# Reading the interface between a minibinder and ribosomal protein bS20

The starting design is a helical minibinder of 92 residues. It sets its first and fourth helices against a surface rich in arginine and lysine on its target, small ribosomal subunit protein bS20 from Rhodopseudomonas palustris.

Target sequence: MANTTSAKKATRKIARRTIVNKSRRTQMRGAVRTVEEAIAKGDRDAAVKAMTRCEPELMQAAQRNIIHRNAASRKVSRLTQKIAKLAK

Starting design: SPDEKAIAKIVAELFKLIDKIMDELDDEKYPDAKDDADSFLGVVKSMAKKGLLSKDQIKKLKKKLKALSSGAKSEKGFAVVEALEELVEEMQ

The two are predicted to dock like this:
């Protein structure tokens, strides 16, 4: 009985964390895709506006261990470089 | 150029597979993620046969795809897919 109760509690905790993490990852990846779509259209103003929101989303995701800190930093750097090419 | 257009089309397909694999890992659908990693590998082999990838690119891509096919899960699975995505971005 104690083991069964403990197993049910652990299962519910894992399920809640999985849902939250999936939502956080979807939110982060959606913000990235918005920037990439603006870049693909050549719309610098939209890309800059989207990036203002995307960078904090990437940093928050790294703090929440949704993405490795180094991967988040590299993604910020790559998007910034792509936006800079639009300014040419 | 026709090669740039062909690469762009294939890269778009690879990004779709990456997003699908991420969703499958989030949903703990590891057999599906393995199947999609195998599909990804098929596309990489096709690009390699057409001379569209360097030997170094092929080696790095195969290493990441093998890790997914072997059942990389949780944090390791997501890190592998993130690295795979960066390699695809380098094709552009």
């Amino acid at each position: 009985m104690a083991n069964t109760t403990s197993a049910k509690k652990a299962t519910r905790k894992i399920a809640r964390r999985t849902i939250v993490n999936k939502s956080r990852r979807t939110q982060m990846r959606g913000a990235v895709r918005t920037v990439e779509e603006a870049i693909a259209k050549g719309d610098r103003d939209a890309a800059v506006k989207a990036m203002t929101r995307c960078e904090p989303e990437l940093m928050q995701a790294a703090q929440r261990n949704i993405i490795h800190r180094n991967a988040a930093s590299r993604k910020v750097s790559r998007l910034t470089q792509k936006i800079a090419k639009l300014a040419k | 150029s026709p090669d740039e257009k062909a690469i762009a089309k294939i890269v778009a397909e690879l990004f779709k597979l990456i997003d699908k694999i991420m969703d499958e890992l989030d949903d703990e659908k590891y057999p599906d993620a393995k199947d999609d990693a195998d599909s990804f590998l098929g596309v990489v082999k096709s690009m390699a046969k057409k001379g569209l990838l360097s030997k170094d690119q092929i080696k790095k891509l195969k290493k990441k795809l093998k890790a997914l096919s072997s059942g990389a899960k949780s944090e390791k699975g997501f890190a592998v897919v993130e690295a795979l995505e960066e390699l695809v971005e380098e094709m552009q």

On binder helix 1, Asp19, Asp26 and Asp27 form salt bridges along the target stretch carrying Lys22, Arg25, Arg29 and Arg33, while Met22 rests against target Arg29. On binder helix 4, Phe78 meets target Arg25, Glu82 touches target Ile67, and Glu85, Glu86 and Glu89 pair with basic target side chains.

Every structure and binding outcome here comes from computation rather than experiment. Each design makes one swap in the baseline, the best binder up to that point, and a swap is carried forward only where stated.

## The two ends of the acidic face

What does D27H do on binder helix 1?

Prediction: D27H is expected to hurt. Binder Asp27 forms a salt bridge with target Lys22, and with histidine there the complex has no reliable pose. Histidine is mostly neutral, so it probably makes a poor partner for the lysine.

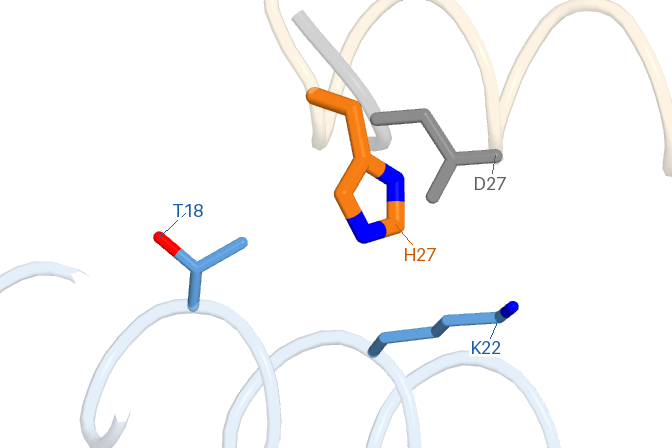
Close-up of D27H, with the old side chain in gray, the new one in orange, and target Thr18 and Lys22 in blue. Each close-up shows one of several predicted models, with close polar atoms joined by dashes; some don't hold up in repeat predictions, and the text doesn't count them.

How does E89W, on binder helix 4, compare with the baseline?

Prediction: E89W comes out far behind. Binder Glu89 bridges to target Lys75 and Arg78, though it also lies near the like charge of target Glu36. The tryptophan design cannot be placed with confidence, suggesting that the salt bridges outweigh any repulsion or that the bulky ring fits badly.

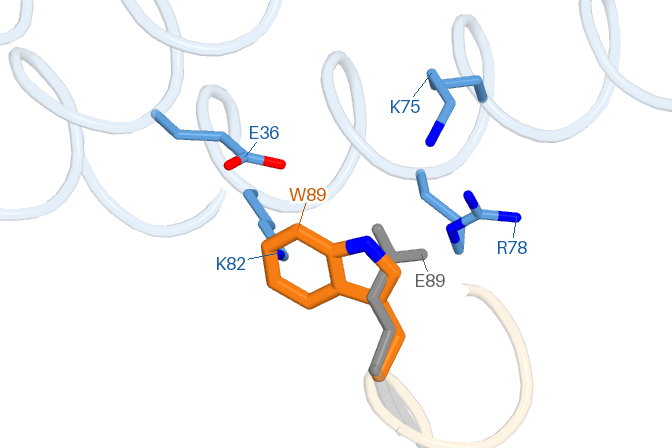
E89W laid onto the baseline pose, with target Glu36, Lys75, Arg78 and Lys82.

## Helix 3 and the middle of helix 1

What follows from S70K on binder helix 3?

Prediction: The S70K design is predicted to bind far more tightly, and it becomes the baseline. Neither serine nor lysine keeps a steady contact with the target, so contacts at this position do not explain the gain. Lysine favors helices more than serine does and may steady the binder's fold.

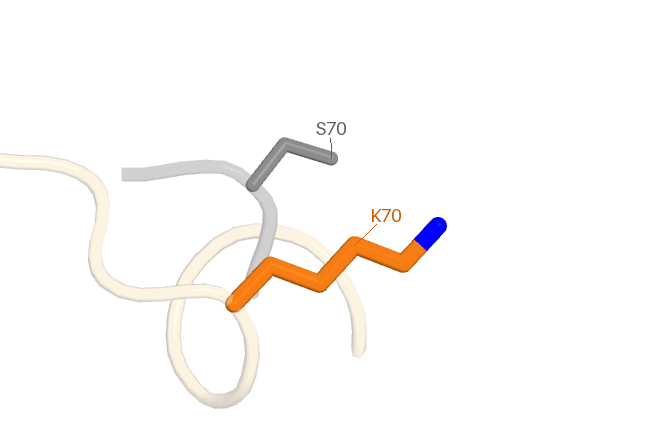
S70K, with no target residue close enough to be drawn.

How does D19N fare on binder helix 1?

Prediction: D19N is expected to give a much weaker binder. Binder Asp19 pairs with target Arg29 and Arg33, whereas the asparagine design has no dependable pose. Asparagine is nearly the same size but neutral, which points to a need for negative charge here.

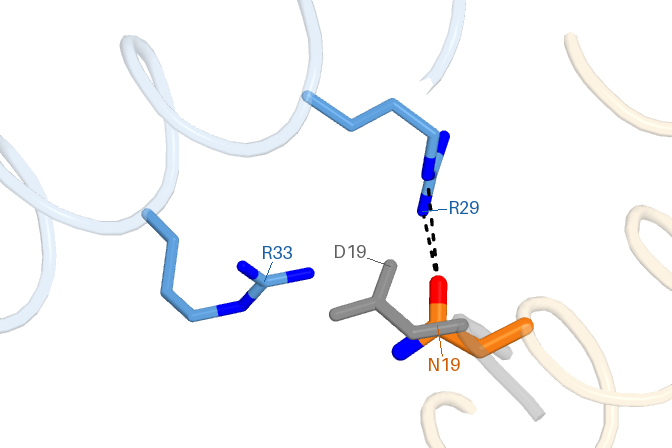
D19N beside target Arg29 and Arg33.

What is the effect of A12K, earlier in the same helix?

Prediction: A12K leaves predicted binding about the same and is not kept. Neither binder Ala12 nor its replacement engages the target consistently, so the added charge probably sits too far away to matter.

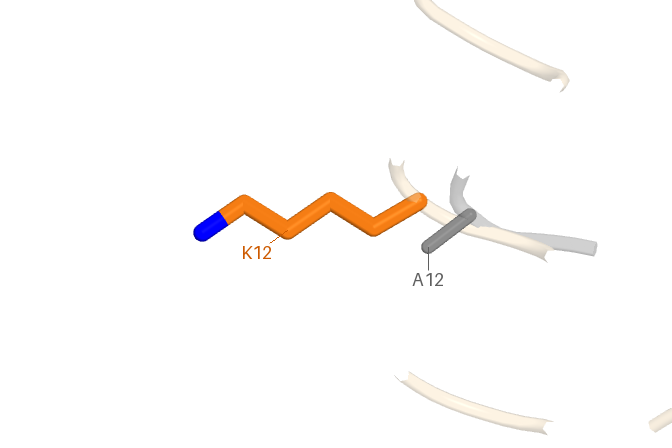
A12K, with no target residue within drawing range.

What happens with D19E?

Prediction: D19E falls far behind the baseline. Binder Glu19 keeps the salt bridges to target Arg29 and Arg33, but other contacts disappear. Binder Phe15, which in this baseline lies against target Arg33 and Glu36, loses that packing, and binder Glu85 loses its bridge to target Arg33. The longer side chain may disturb the arrangement around that arginine. Together with D19N, this suggests that both charge and length matter.

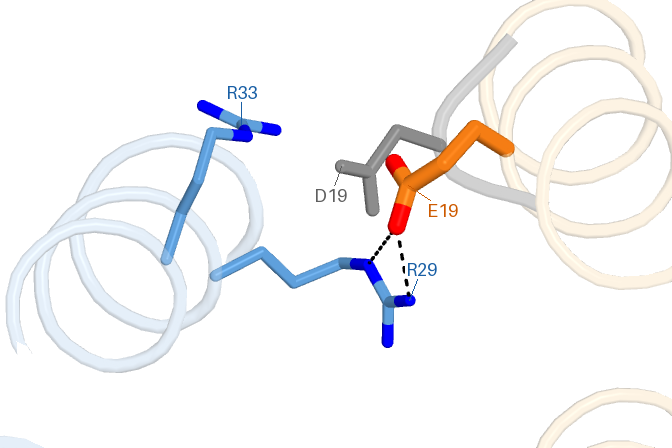
D19E with target Arg29 and Arg33.

How does the neighboring swap I18Q turn out?

Prediction: I18Q is expected to hurt badly. Binder Ile18 only grazes target Arg29 and Arg33, yet the glutamine design cannot be positioned reliably. Such light contacts do not account for the loss. A polar amide may instead upset the binder's own packing.

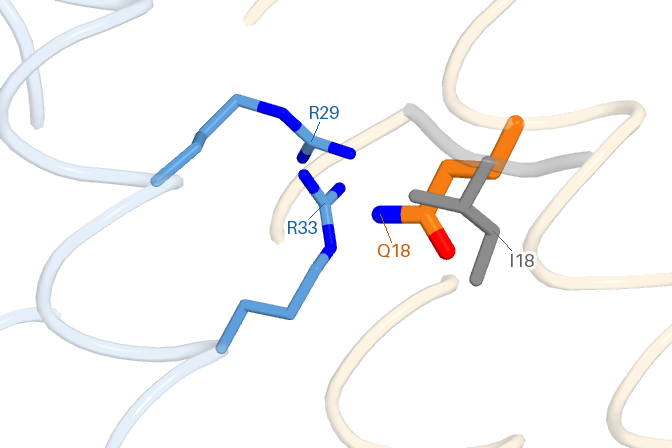
I18Q near target Arg29 and Arg33.

## Helix 4 and the aromatic contacts

What does E86K do on binder helix 4?

Prediction: With E86K, the design is predicted to bind far more weakly. Binder Glu86 lies against target Arg74, forms a salt bridge with it, and has a backbone hydrogen bond to target Arg78. No convincing pose emerges with lysine, plausibly because its positive charge repels these arginines.

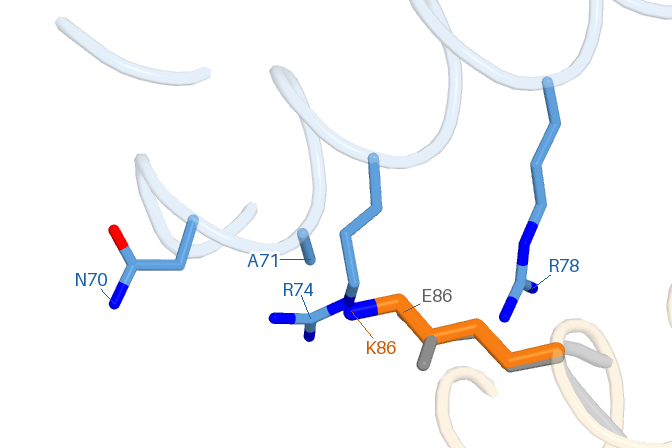
E86K laid onto the baseline pose, with target Asn70, Ala71, Arg74 and Arg78.

Where does F78D, on the same helix, leave the design?

Prediction: F78D leaves it far behind. Binder Phe78 rests on target Arg25, and the placement of the aspartate design is uncertain. Although an acid can pair with arginine, a ring offers a broad surface for its flat, charged group and its carbon chain. Short aspartate probably cannot replace that surface.

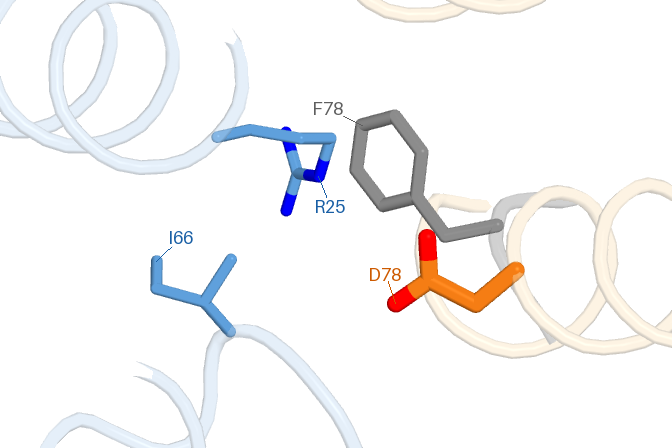
F78D overlaid on the baseline pose, with target Arg25 and Ile66.

How does F15Q, on binder helix 1, compare?

Prediction: The F15Q design is expected to be a much weaker binder. Binder Phe15 lies against target Arg33 and Glu36, while glutamine holds no lasting contact. A flexible amide seems a poor substitute for the flat, nonpolar ring.

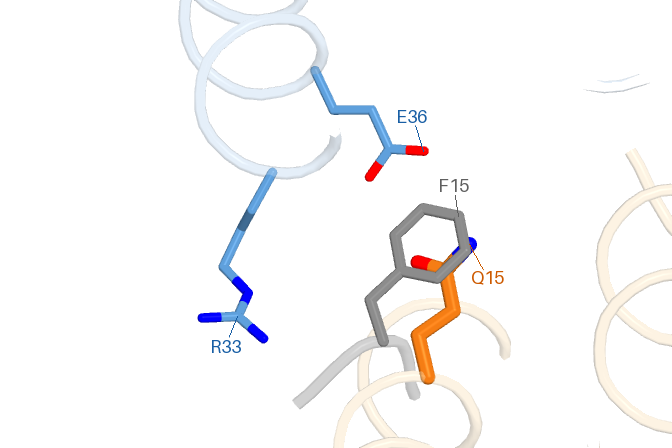
F15Q beside target Arg33 and Glu36.

What comes of E85S on binder helix 4?

Prediction: E85S is expected to hurt greatly. Binder Glu85 forms salt bridges with target Arg29, Arg33 and Lys75, linking separate helical stretches of the target. Serine has neither the charge nor the reach for this, which may be why the design lacks a trustworthy pose.

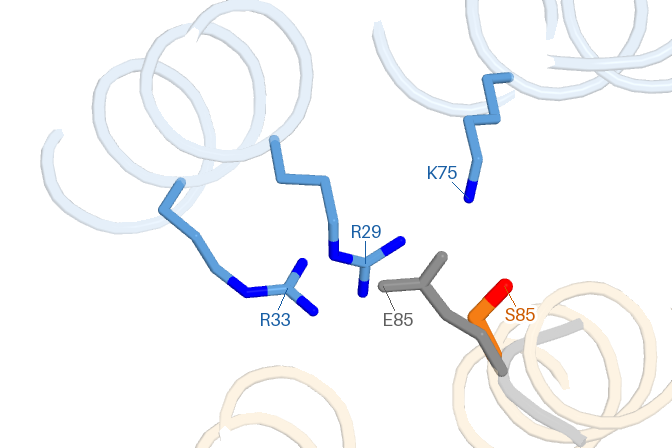
E85S laid onto the baseline pose, with target Arg29, Arg33 and Lys75.

And what of E85A at the same position?

Prediction: E85A also comes out far behind. Alanine cannot form the bridges to target Arg29, Arg33 and Lys75, and the pose is again unresolved. Since alanine suits a helix much better than serine, the shared problem is probably the missing carboxylate rather than helix stability.

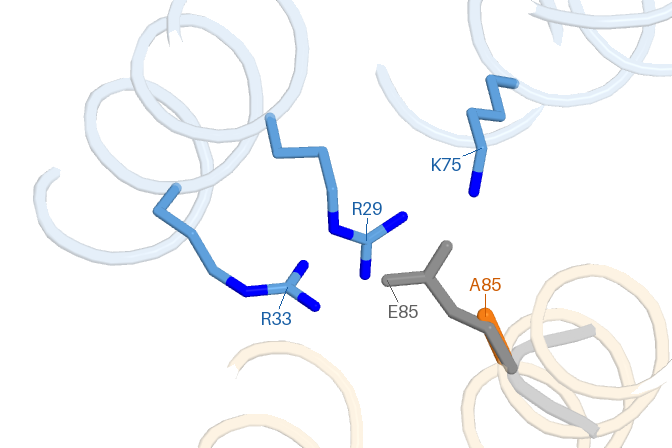
E85A overlaid on the baseline pose, with target Arg29, Arg33 and Lys75.

What does F15Y do on binder helix 1?

Prediction: The F15Y design is predicted to bind much more weakly. Binder Phe15 sits against target Arg33 and Glu36, but tyrosine maintains no target contact despite keeping the ring. Its hydroxyl may be too polar or take up too much room. With F15Q, this suggests a preference for a wholly nonpolar ring.

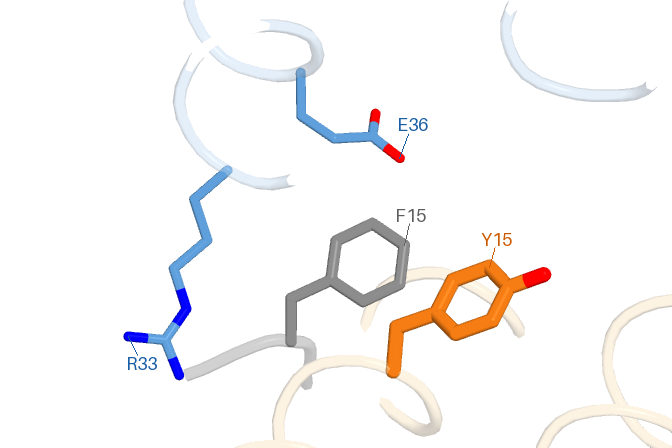
F15Y with target Arg33 and Glu36.

How does E82M fare on binder helix 4?

Prediction: E82M lands far behind the baseline. Binder Glu82 touches target Ile67, and the methionine design has no well-defined pose. That contact alone does not explain the result, since methionine ought to suit an isoleucine neighbor. The negative charge may matter on so basic a surface.

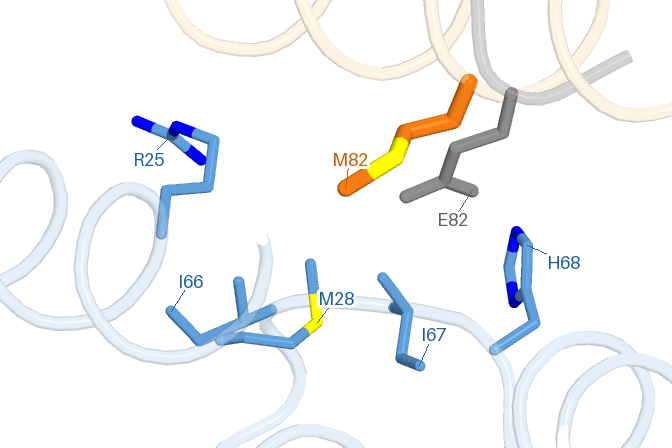
E82M among target Arg25, Met28, Ile66, Ile67 and His68.

## Along helix 1 and across to helix 4

What is the effect of L25I on binder helix 1?

Prediction: L25I is expected to give a weaker binder. Neither binder Leu25 nor isoleucine has a persistent target contact, so the cause is likely indirect. Isoleucine branches close to the backbone and may fit the helix or its surroundings less well.

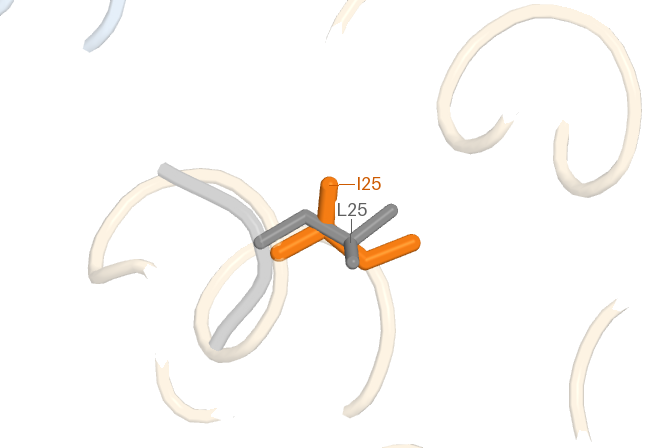
L25I, with no target residue near enough to show.

What happens one position along, with D26Q?

Prediction: D26Q is expected to hurt substantially. Binder Asp26 rests against target Lys22 and forms a salt bridge with target Arg25. Glutamine touches both and hydrogen bonds to the arginine, but this neutral contact apparently cannot replace the charge pair. Binder Glu85 also ends up near the like charge of target Glu36, which may add to the cost.

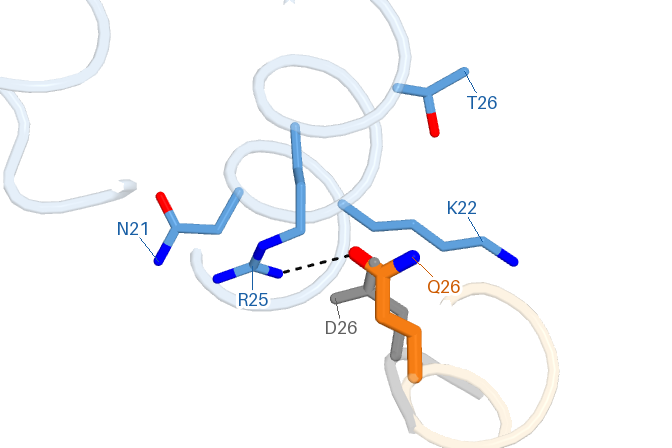
D26Q with target Asn21, Lys22, Arg25 and Thr26.

How does I18A compare with the baseline?

Prediction: I18A comes out about level and is not carried forward. Binder Ile18 brushes target Arg29 and Arg33, while alanine just reaches target Arg29. Bulk thus seems dispensable here, and the trouble with I18Q more likely comes from glutamine's polarity or length.

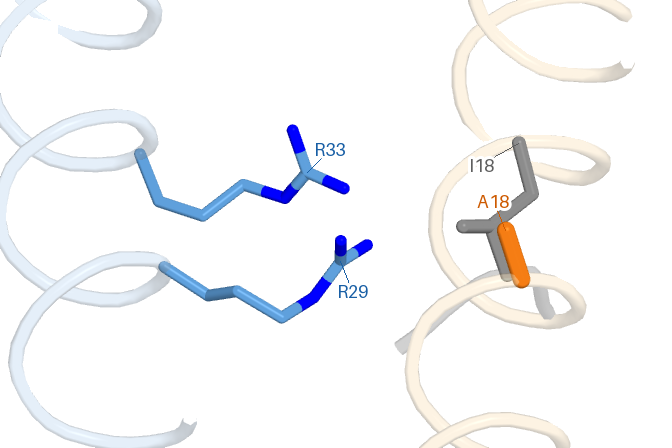
I18A near target Arg29 and Arg33.

What follows from I10G, early in binder helix 1?

Prediction: I10G comes out ahead and joins S70K in the baseline. Neither binder Ile10 nor glycine contacts the target steadily, but binder Glu89 gains packing against target Arg78. Removing the side chain may let the helices settle differently, though this is uncertain and glycine usually destabilizes a helix.

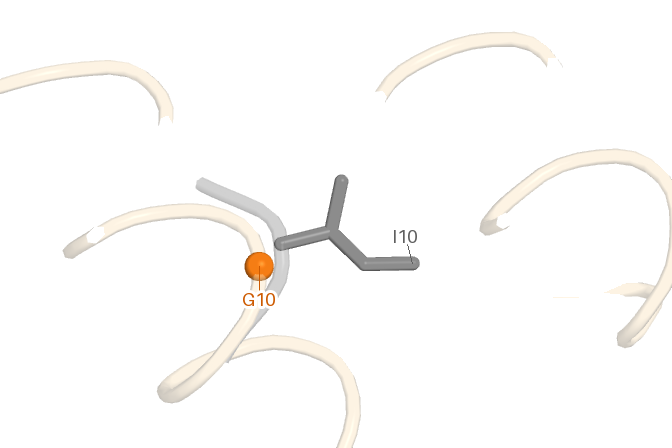
I10G, with no target residue close enough to appear.

What does E82K do on binder helix 4?

Prediction: The E82K design is predicted to bind far more weakly and is not kept. In the current baseline, binder Glu82 forms salt bridges with target Arg29 and Lys75 as well as touching target Ile67. Lysine would bring positive charge to those basic residues, and no reliable pose results. As with E82M, losing the acid is the likely problem.

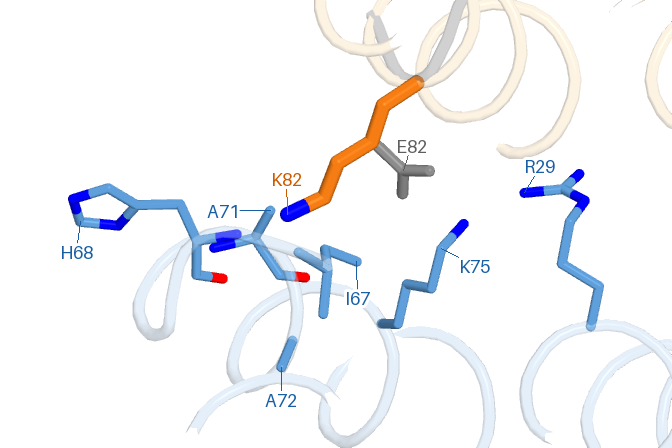
E82K laid onto the baseline pose, with target Arg29, Ile67, His68, Ala71, Ala72 and Lys75.

## The whole interface

The best design carries S70K and I10G. It is predicted to bind far more tightly than the starting design, with a confidently modelled interface, although neither swapped residue makes a steady target contact.

Final design: SPDEKAIAKGVAELFKLIDKIMDELDDEKYPDAKDDADSFLGVVKSMAKKGLLSKDQIKKLKKKLKALSKGAKSEKGFAVVEALEELVEEMQ

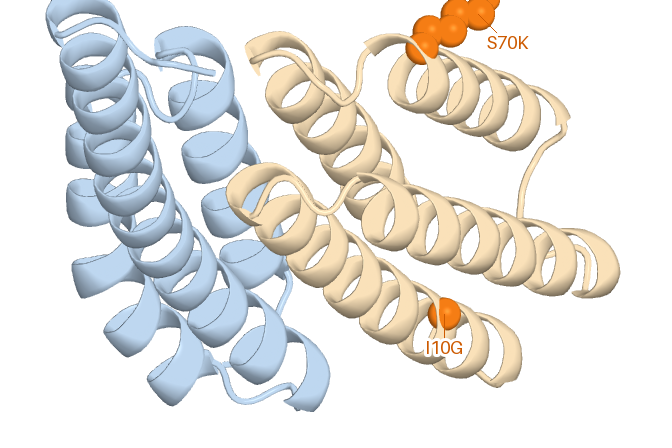
The final complex, with the target in pale blue, the binder in pale orange, and the side chains that differ from the start as orange spheres.

The predictions favor an acidic face spread over two helices. On binder helix 1, they favor aspartates: Asp19 for target Arg29 and Arg33, Asp26 for target Arg25, and Asp27 for target Lys22. On binder helix 4, they favor glutamates: Glu82 for target Arg29 and Lys75, Glu85 for target Arg29, Arg33 and Lys75, Glu86 for target Arg74, and Glu89 for target Lys75 and Arg78.

Nonpolar rings complete the favored pattern, with binder Phe15 against target Arg33 and Glu36, and binder Phe78 against target Arg25. Binder Met22 also lies on target Arg25 and Arg29, and binder Gln92 hydrogen bonds to target Lys82, though no swap tests either.

The predictions argue against neutralizing or reversing the interface acids, lengthening binder Asp19, or making the binder's Phe15, Ile18 or Phe78 more polar. They also call for care away from the contact surface, where a swap as modest as L25I is expected to hurt, while Lys70 and Gly10 are favored in this particular binder.